# Reading a minibinder's interface with a viral ssDNA binding protein

The starting design is a 71-residue minibinder with two helices, set against the ssDNA binding protein from Wphvirus, or possibly one domain of it.

Target sequence: MLQIVDNENNEGTLTITDAGDRLKFKVSDNNTDEQYSIKLGYKKLKKLSDKLTAFLNADESDIEDGTSIIIEKKTKFLEVEISYVDLGFVVGTMDGSRQGDWEVLTVQHHHIESIVKEIDDKLISLEEDLLNV

Starting binder: MSRKERIRLRRILYEQKMAKMRPALARLRALKLQRKEVGGIDEEIEAAIAAVKDEIQDIYDDFEEGKAALD

Co-folded model of the target and the binder:
């Protein structure tokens, strides 16, 4: 389990937990406890890890602020908005636009290293299971 | 326009977006807390939440328009 708390910008919390053959990403409001979550399997976890790793390896002068990594699954979405200063991490429902229901937190660049490690540890476990099947 | 200049201008647009976004998100958080404290449906609170969500959408739309103009 990984937990990242943003008390400064959006007062939200990201929680990443094991969910069987998936990894669960939850974003909650620190004050109201309203929350949204999405479970990602191997293919979407690989996509997210690859894009976040590319960001970690990018030169600061090459970062295009406001670029979004969007992962959609039926009625839910996860979005990571990248900037040279920080990142916005959103989980919500796809009932349409940003007028739907979602929660957000801001994470710092060093938090992304921990997030990628959590994802990559899960990917390794899932890859080992595939080889044993 | 050079790629470096495009990135620089995009950072300016993004900072302008966030300058509007931060107070809108703060108002939304305050309204959501007020809604929780009331415990029932309050038409004034719901209308205020919808208005802030519309404001947030406008901020995003303006940023996307500005981004597109740099291409």
């Amino acid at each position: 389990m990984l937990q990242i708390v943003d008390n400064e910008n959006n007062e939200g919390t990201l929680t990443i937990t094991d969910a069987g053959d998936r990894l669960k990403f939850k974003v909650s409001d620190n004050n109201t406890d309203e929350q949204y979550s999405i479970k990602l399997g191997y293919k979407k976890l690989k996509k997210l890890s690859d894009k976040l790793t590319a960001f970690l390896n990018a030169d600061e002068s090459d970062i295009e602020d406001g670029t979004s990594i969007i992962i959609e699954k039926k009625t839910k979405f996860l979005e990571v908005e990248i900037s040279y200063v920080d990142l916005g991490f959103v989980v919500g429902t796809m009932d349409g636009s940003r007028q739907g229901d979602w929660e957000v937190l801001t994470v710092q660049h060093h938090h992304i290293e921990s997030i990628v490690k959590e994802i990559d540890d899960k990917l390794i476990s899932l890859e080992e299971d595939l080889l044993n099947v | 326009m050079s790629r470096k200049e495009r990135i620089r201008l995009r950072r300016i647009l993004y900072e302008q977006k966030m300058a509007k976004m931060r107070p809108a998100l703060a108002r939304l958080r305050a309204l959501k807390l007020q809604r929780k404290e009331v415990g029932g449906i309050d038409e004034e609170i719901e209308a205020a939440i919808a208005a802030v969500k519309d404001e947030i959408q406008d901020i995003y739309d303006d940023f996307e328009e500005g981004k597109a103009a740099l291409d």

Helix 1 makes most of the contacts. Its early arginines meet an acidic stretch of the target from Glu60 to Asp65, its Leu25 and Leu28 rest on target Trp102, and its far end reaches target Thr32, Glu34 and Glu103. Helix 2 touches target Asp101 and Gly66.

All structures and outcomes here are computed predictions, not laboratory measurements. Each mutant makes its swaps in the running best binder, initially the starting design, and is compared with it.

## Contacts along both helices

Q: Binder Arg29, in helix 1, hydrogen-bonds to the backbone of target Asn9 and Asn10, and to the Asn10 side chain. What does Arg29→Tyr do?

A: Predicted binding is weaker. The tyrosine lies against target Asp29 and makes none of those bonds, probably because its single hydroxyl cannot replace arginine's several donors.

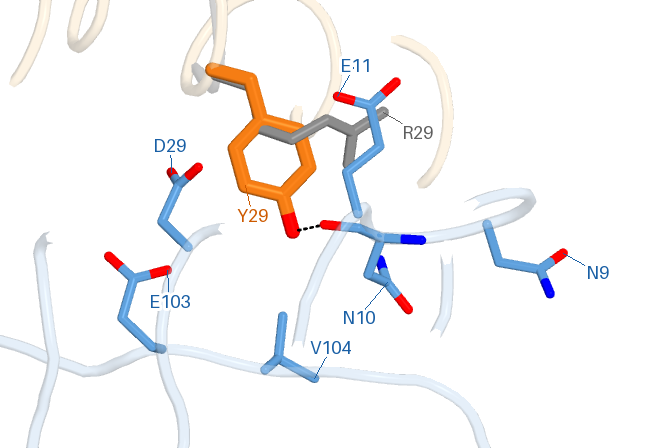
Arg29→Tyr, with the old side chain in gray, the new one in orange, and target residues including Asn9, Asn10 and Asp29 in blue. In every panel, a dashed line is a polar contact in that particular model; the text follows the consensus of the predictions, so the two can differ.

Q: Binder Gln57, in helix 2, only grazes target Ser97, Arg98 and Gln99. How does Gln57→Val fare?

A: The mutant is inferior by the score. Valine settles against target Arg98 and Gln99, and binder Lys67 gains a hydrogen bond to the backbone of target Gly66, so the contacts do not explain the result. One possibility is that valine, branched close to the backbone, suits a helix poorly.

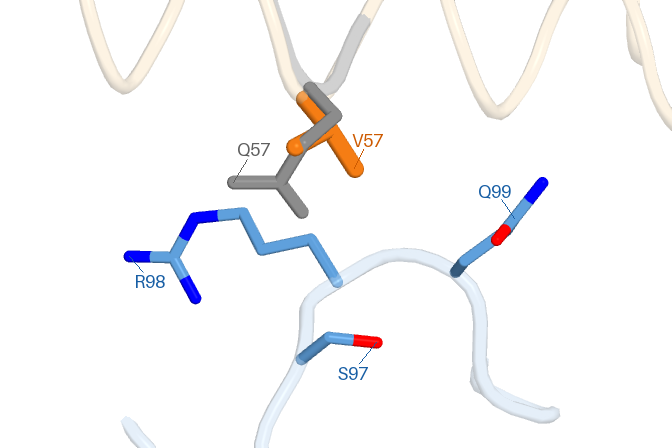
Gln57→Val beside target Ser97, Arg98 and Gln99.

Q: Binder Arg3 forms a salt bridge with target Asp62, while binder Tyr14 covers target Asp65, Gly66 and Ser83 and hydrogen-bonds to Glu81. What comes of Arg3→His + Tyr14→Arg?

A: The score is about level, and the starting design remains the running best. His3 hydrogen-bonds to target Asp62, and Arg14 pairs with target Glu81 and Asp86. Among other changes, however, binder Arg11 loses its salt bridge to target Asp65, so gains and losses may cancel.

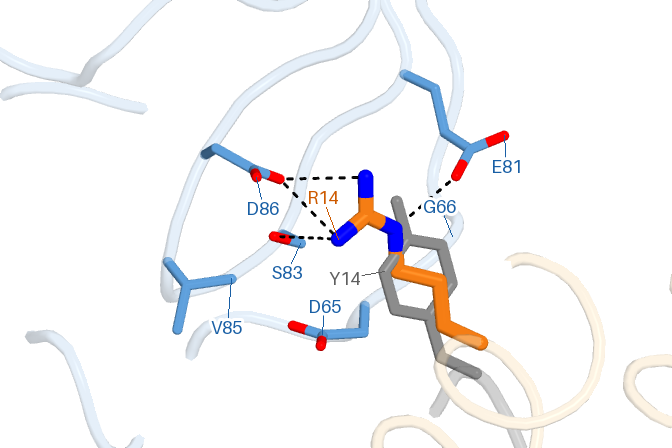
Tyr14→Arg with target Asp65, Glu81, Ser83 and Asp86.

Q: Binder Lys32 makes salt bridges with both Glu34 and Glu103 of the target. What happens with Lys32→Met?

A: Predicted binding is far weaker, and the binder can no longer be placed reliably on the target. Methionine offers similar length without the charge, which suggests that lysine's positive tip is what matters between these acids.

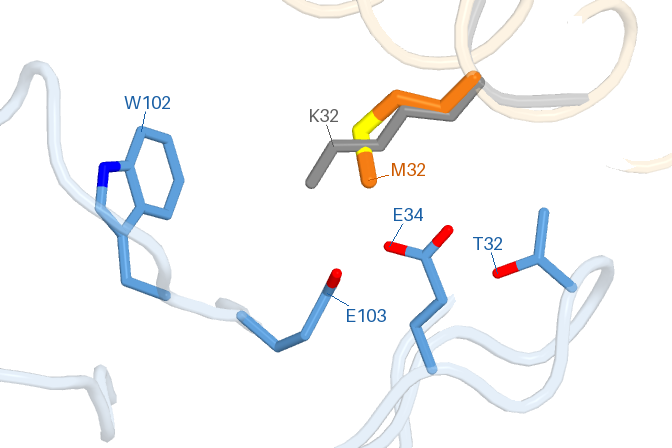
Lys32→Met laid onto the earlier design's pose, near target Glu34, Trp102 and Glu103.

Q: Binder Ile7 leans on target Asp62 and Glu64. Does Ile7→Leu make a difference?

A: It is superior by the score and becomes the running best. Leucine touches the same two residues, and may help through its greater preference for helices. Elsewhere, binder Glu15 gains contact with target Tyr84, binder Lys32 trades its bridge to target Glu34 for a bond to the Trp102 backbone, and binder Arg11 loses its bond to the backbone of target Ile63.

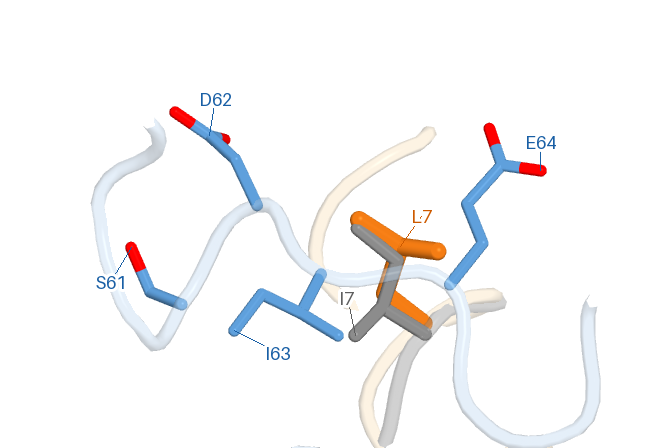
Ile7→Leu alongside target Ser61, Asp62, Ile63 and Glu64.

## The target's loops and acidic patches

Q: With Leu7 in place, binder Arg29 still bonds to target Asn9 and Asn10, and binder Asp54 hydrogen-bonds to target Gln99. How does Arg29→Tyr + Asp54→Val compare?

A: This pair is inferior by the score. Tyr29 touches target Asn10 and Asp29 and bonds to the Val104 backbone, while Val54 finds no lasting partner. Binder Leu33 and Lys36 also lose contacts with target Thr32. The lost hydrogen bonds are a plausible cause, though the valine's share cannot be separated out.

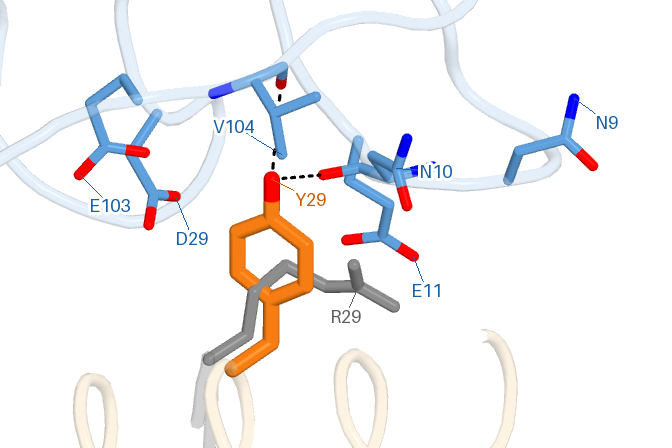
Arg29→Tyr among target Asn9, Asn10, Asp29 and Val104.

Q: Binder Lys36 lies against target Thr32 and bonds to its backbone, and binder Tyr60 rests on target Arg98. What follows from Lys36→Gln + Tyr60→Glu?

A: Much weaker predicted binding follows, with no dependable bound arrangement to inspect. Removing a positive charge and adding a negative one probably suits this acidic target badly, but either swap could dominate.

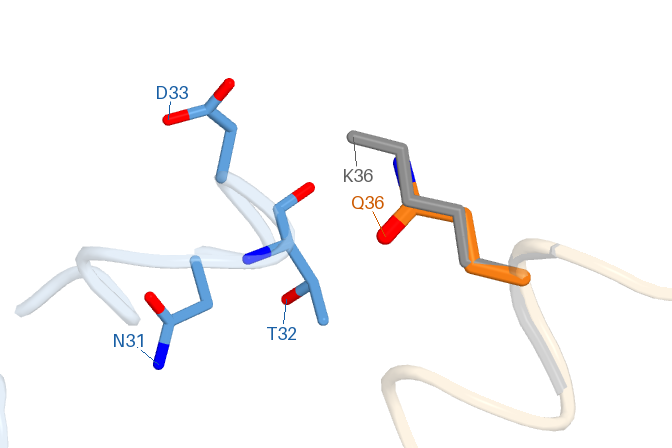
Lys36→Gln laid onto the earlier design's pose, by target Asn31, Thr32 and Asp33.

Q: Binder Tyr14 spans target Asp65, Gly66, Glu81 and Ser83, and binder Ile56 touches target Trp102. Where does Tyr14→Asn + Ile56→Leu lead?

A: By the score it is far inferior, and its position on the target is uncertain. Asparagine may be too small to cover the ring's footprint, or leucine may fit the tryptophan differently. This mutant cannot distinguish the two.

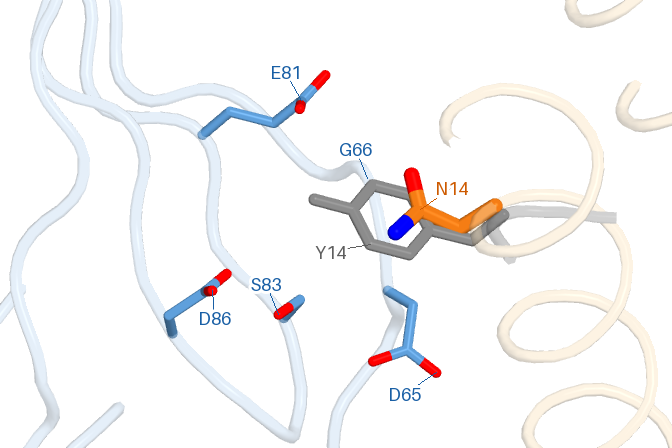
Tyr14→Asn laid onto the earlier design's pose, with target Asp65, Gly66, Glu81 and Ser83.

Q: Binder Arg11 forms a salt bridge with target Asp65, bonds to the backbone of target Glu60 and touches target Tyr84. What about Arg11→His?

A: Binding is predicted to be weaker. Histidine still meets Tyr84 and hydrogen-bonds to Asp65, but the salt bridge and backbone bond disappear. A shorter, mostly neutral side chain seems unable to do all of arginine's jobs.

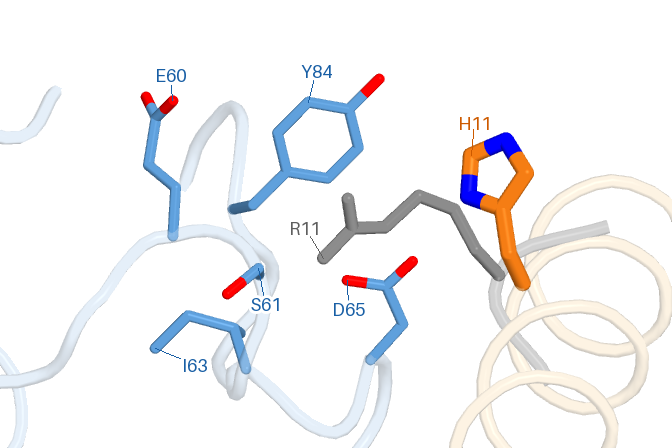
Arg11→His near target Glu60, Asp65 and Tyr84.

Q: Binder Lys32 now pairs with target Glu103 and bonds to the backbone of target Trp102. What is the effect of Lys32→His?

A: The mutant is far inferior by the score, and no trustworthy model of the complex emerges. Histidine can donate a hydrogen bond but is mostly uncharged. Together with the methionine result, this suggests the site needs a positive charge on a long side chain.

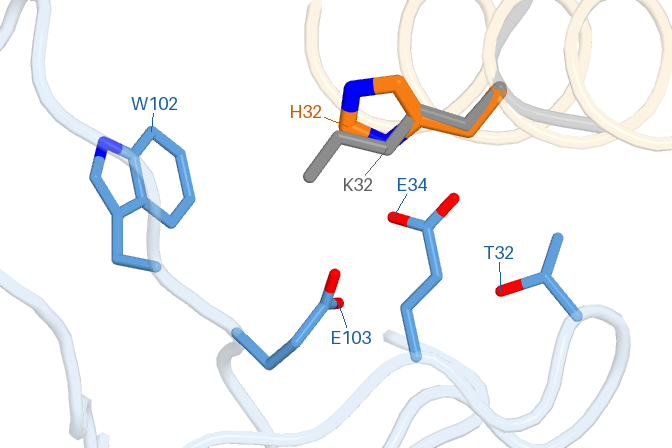
Lys32→His laid onto the earlier design's pose, near target Glu34, Trp102 and Glu103.

## Around target Tyr84, Arg98 and Glu81

Q: Binder Glu15 touches and hydrogen-bonds to target Tyr84, and binder Gln57 now sits against target Arg98. How does Glu15→Asp + Gln57→Phe turn out?

A: Predicted binding is stronger, and both swaps join Leu7 in the running best. Each new residue keeps its predecessor's contacts. Binder Leu25 also reaches target Val104, binder Lys32 regains target Glu34, and the backbone of binder Asp54 bonds to target Arg98. An aromatic ring may give that arginine a broader resting surface, and aspartate has less flexibility to lose on binding, but neither swap can be credited alone.

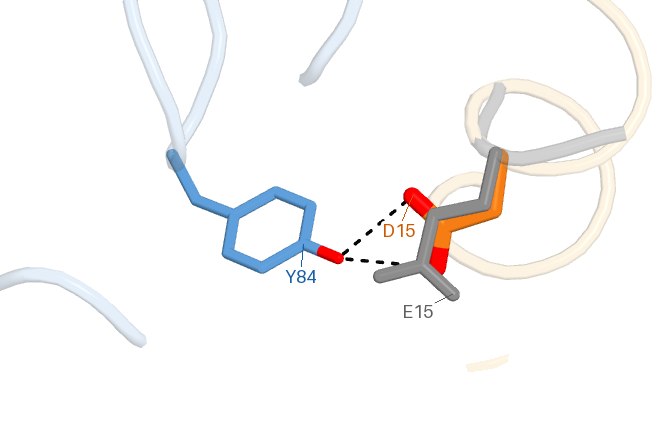
Glu15→Asp beside target Tyr84.

Q: The binder's own Gly66, in helix 2, has no consistent contact with the target. Does Gly66→Ala matter?

A: Predicted binding is essentially unchanged, and the swap is not kept. Alanine finds no steady partner either. It usually stabilizes a helix relative to glycine, but no benefit shows here.

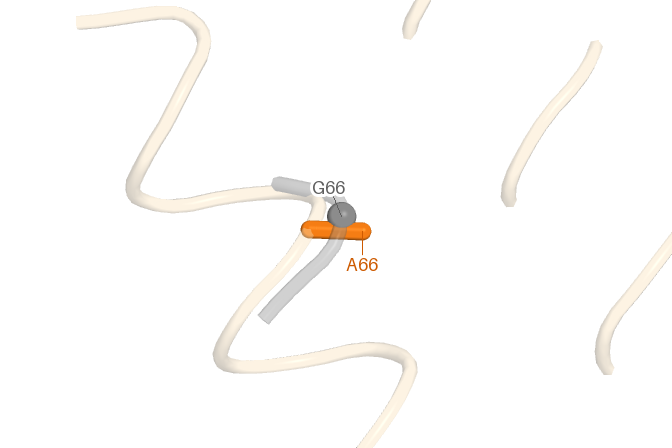
Gly66→Ala in the binder, with no target residue close enough to draw.

Q: Binder Tyr60 at this point only brushes target Glu81. What does Tyr60→Asn bring?

A: It proves superior by the score, so Asn60 enters the running best. Asparagine also just skims Glu81. Binder Arg29 gains contact with target Glu11, while the Leu25 contact with target Val104 and salt bridges to target Glu34 and Asp33 are lost. These changes do not explain the improvement.

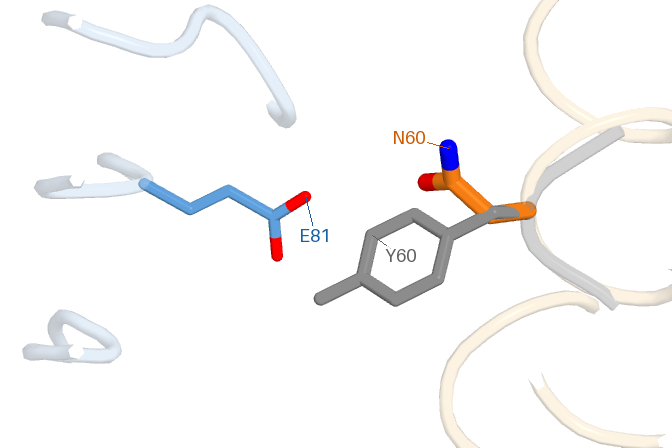
Tyr60→Asn near target Glu81.

Q: Binder Lys17 makes a salt bridge with target Glu81. How does the design respond to Lys17→Thr?

A: Its predicted binding weakens. Threonine makes no lasting contact, and binder Tyr14 loses its own hydrogen bond to Glu81. New salt bridges to target Asp33 and Arg98 apparently do not compensate. The lysine may both balance Glu81's charge and hold it in place for the tyrosine.

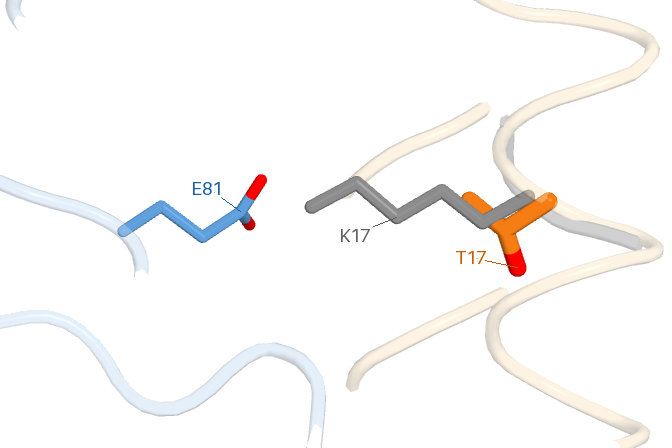
Lys17→Thr near target Glu81.

Q: Binder Asp15 touches and bonds to target Tyr84, and binder Phe57 lies on target Arg98. With Asn60 present, what happens on restoring the originals through Asp15→Glu + Phe57→Gln?

A: The reversal is inferior by the score. Glu15 keeps the hydrogen bond but loses the close fit, Gln57 scarcely reaches Arg98, and helix 2 gives up further contacts with target Arg98 and Gln99. This supports Asp15 and Phe57 as a pair, perhaps because they help seat helix 2.

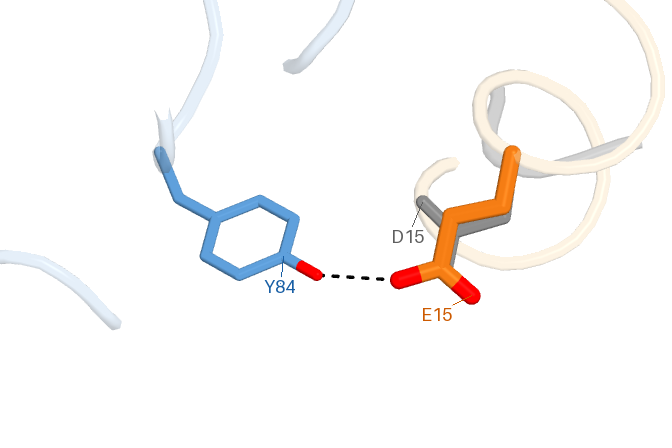
Asp15→Glu beside target Tyr84.

## The target's Thr32 loop

Q: Binder Lys36 still rests on target Thr32 and hydrogen-bonds to its backbone. What results from Lys36→Ser?

A: Predicted binding is much weaker. Serine has no steady partner, the binder shifts, and distant contacts suffer: binder Asp15 loses target Tyr84, and binder Arg11 fits less closely against target Asp65. Lysine's reach and charge probably anchor this end of helix 1, which would also fit the earlier mutant containing Gln36.

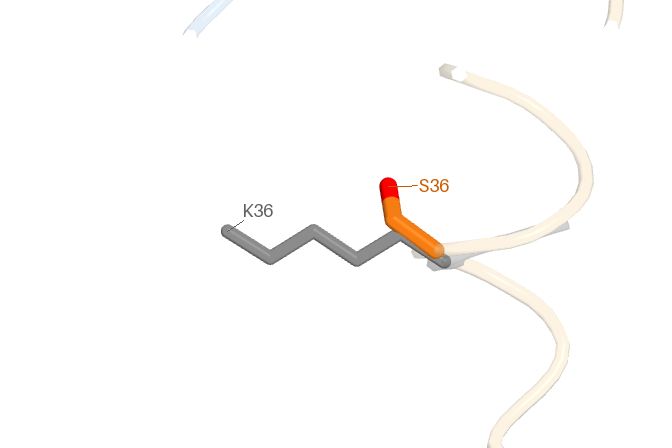
Lys36→Ser with the old binder laid onto the new pose and no target residue close enough to draw.

## The whole interface

The overall best design carries Ile7→Leu + Glu15→Asp + Gln57→Phe + Tyr60→Asn. It is far superior to the start by the score, and its interface is predicted with confidence.

Final binder: MSRKERLRLRRILYDQKMAKMRPALARLRALKLQRKEVGGIDEEIEAAIAAVKDEIFDINDDFEEGKAALD

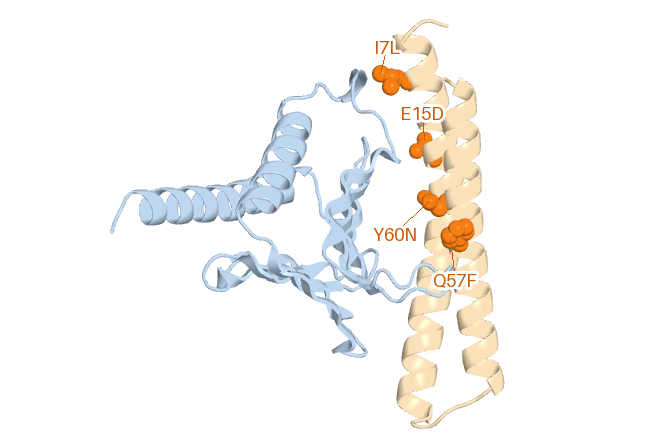
The whole final complex, with the target in pale blue, the binder in pale orange and the side chains that differ from the start as orange spheres.

The predictions favor long, positive side chains along helix 1. Binder Lys32, facing target Glu103, and Lys36, at target Thr32, are the most sensitive of the positions changed singly. Binder Arg11, Lys17 and Arg29 are also worth keeping for their bonds to target Asp65, Glu81 and Asn10, respectively.

Around these charges, the favored binder has leucine at position 7, retains Tyr14 beside target Glu81, and covers target Trp102 with the nonpolar Leu25, Leu28 and Ile56, although of these only position 7 is tested alone. The binder's short, acidic Asp15 and aromatic Phe57 are favored together, facing target Tyr84 and Arg98. At binder position 60, asparagine is preferred to tyrosine for reasons that remain unclear.

The predictions argue against shortening or neutralizing the binder's key lysines and arginines, placing tyrosine at position 29, or placing valine at position 57, even when such swaps create new contacts.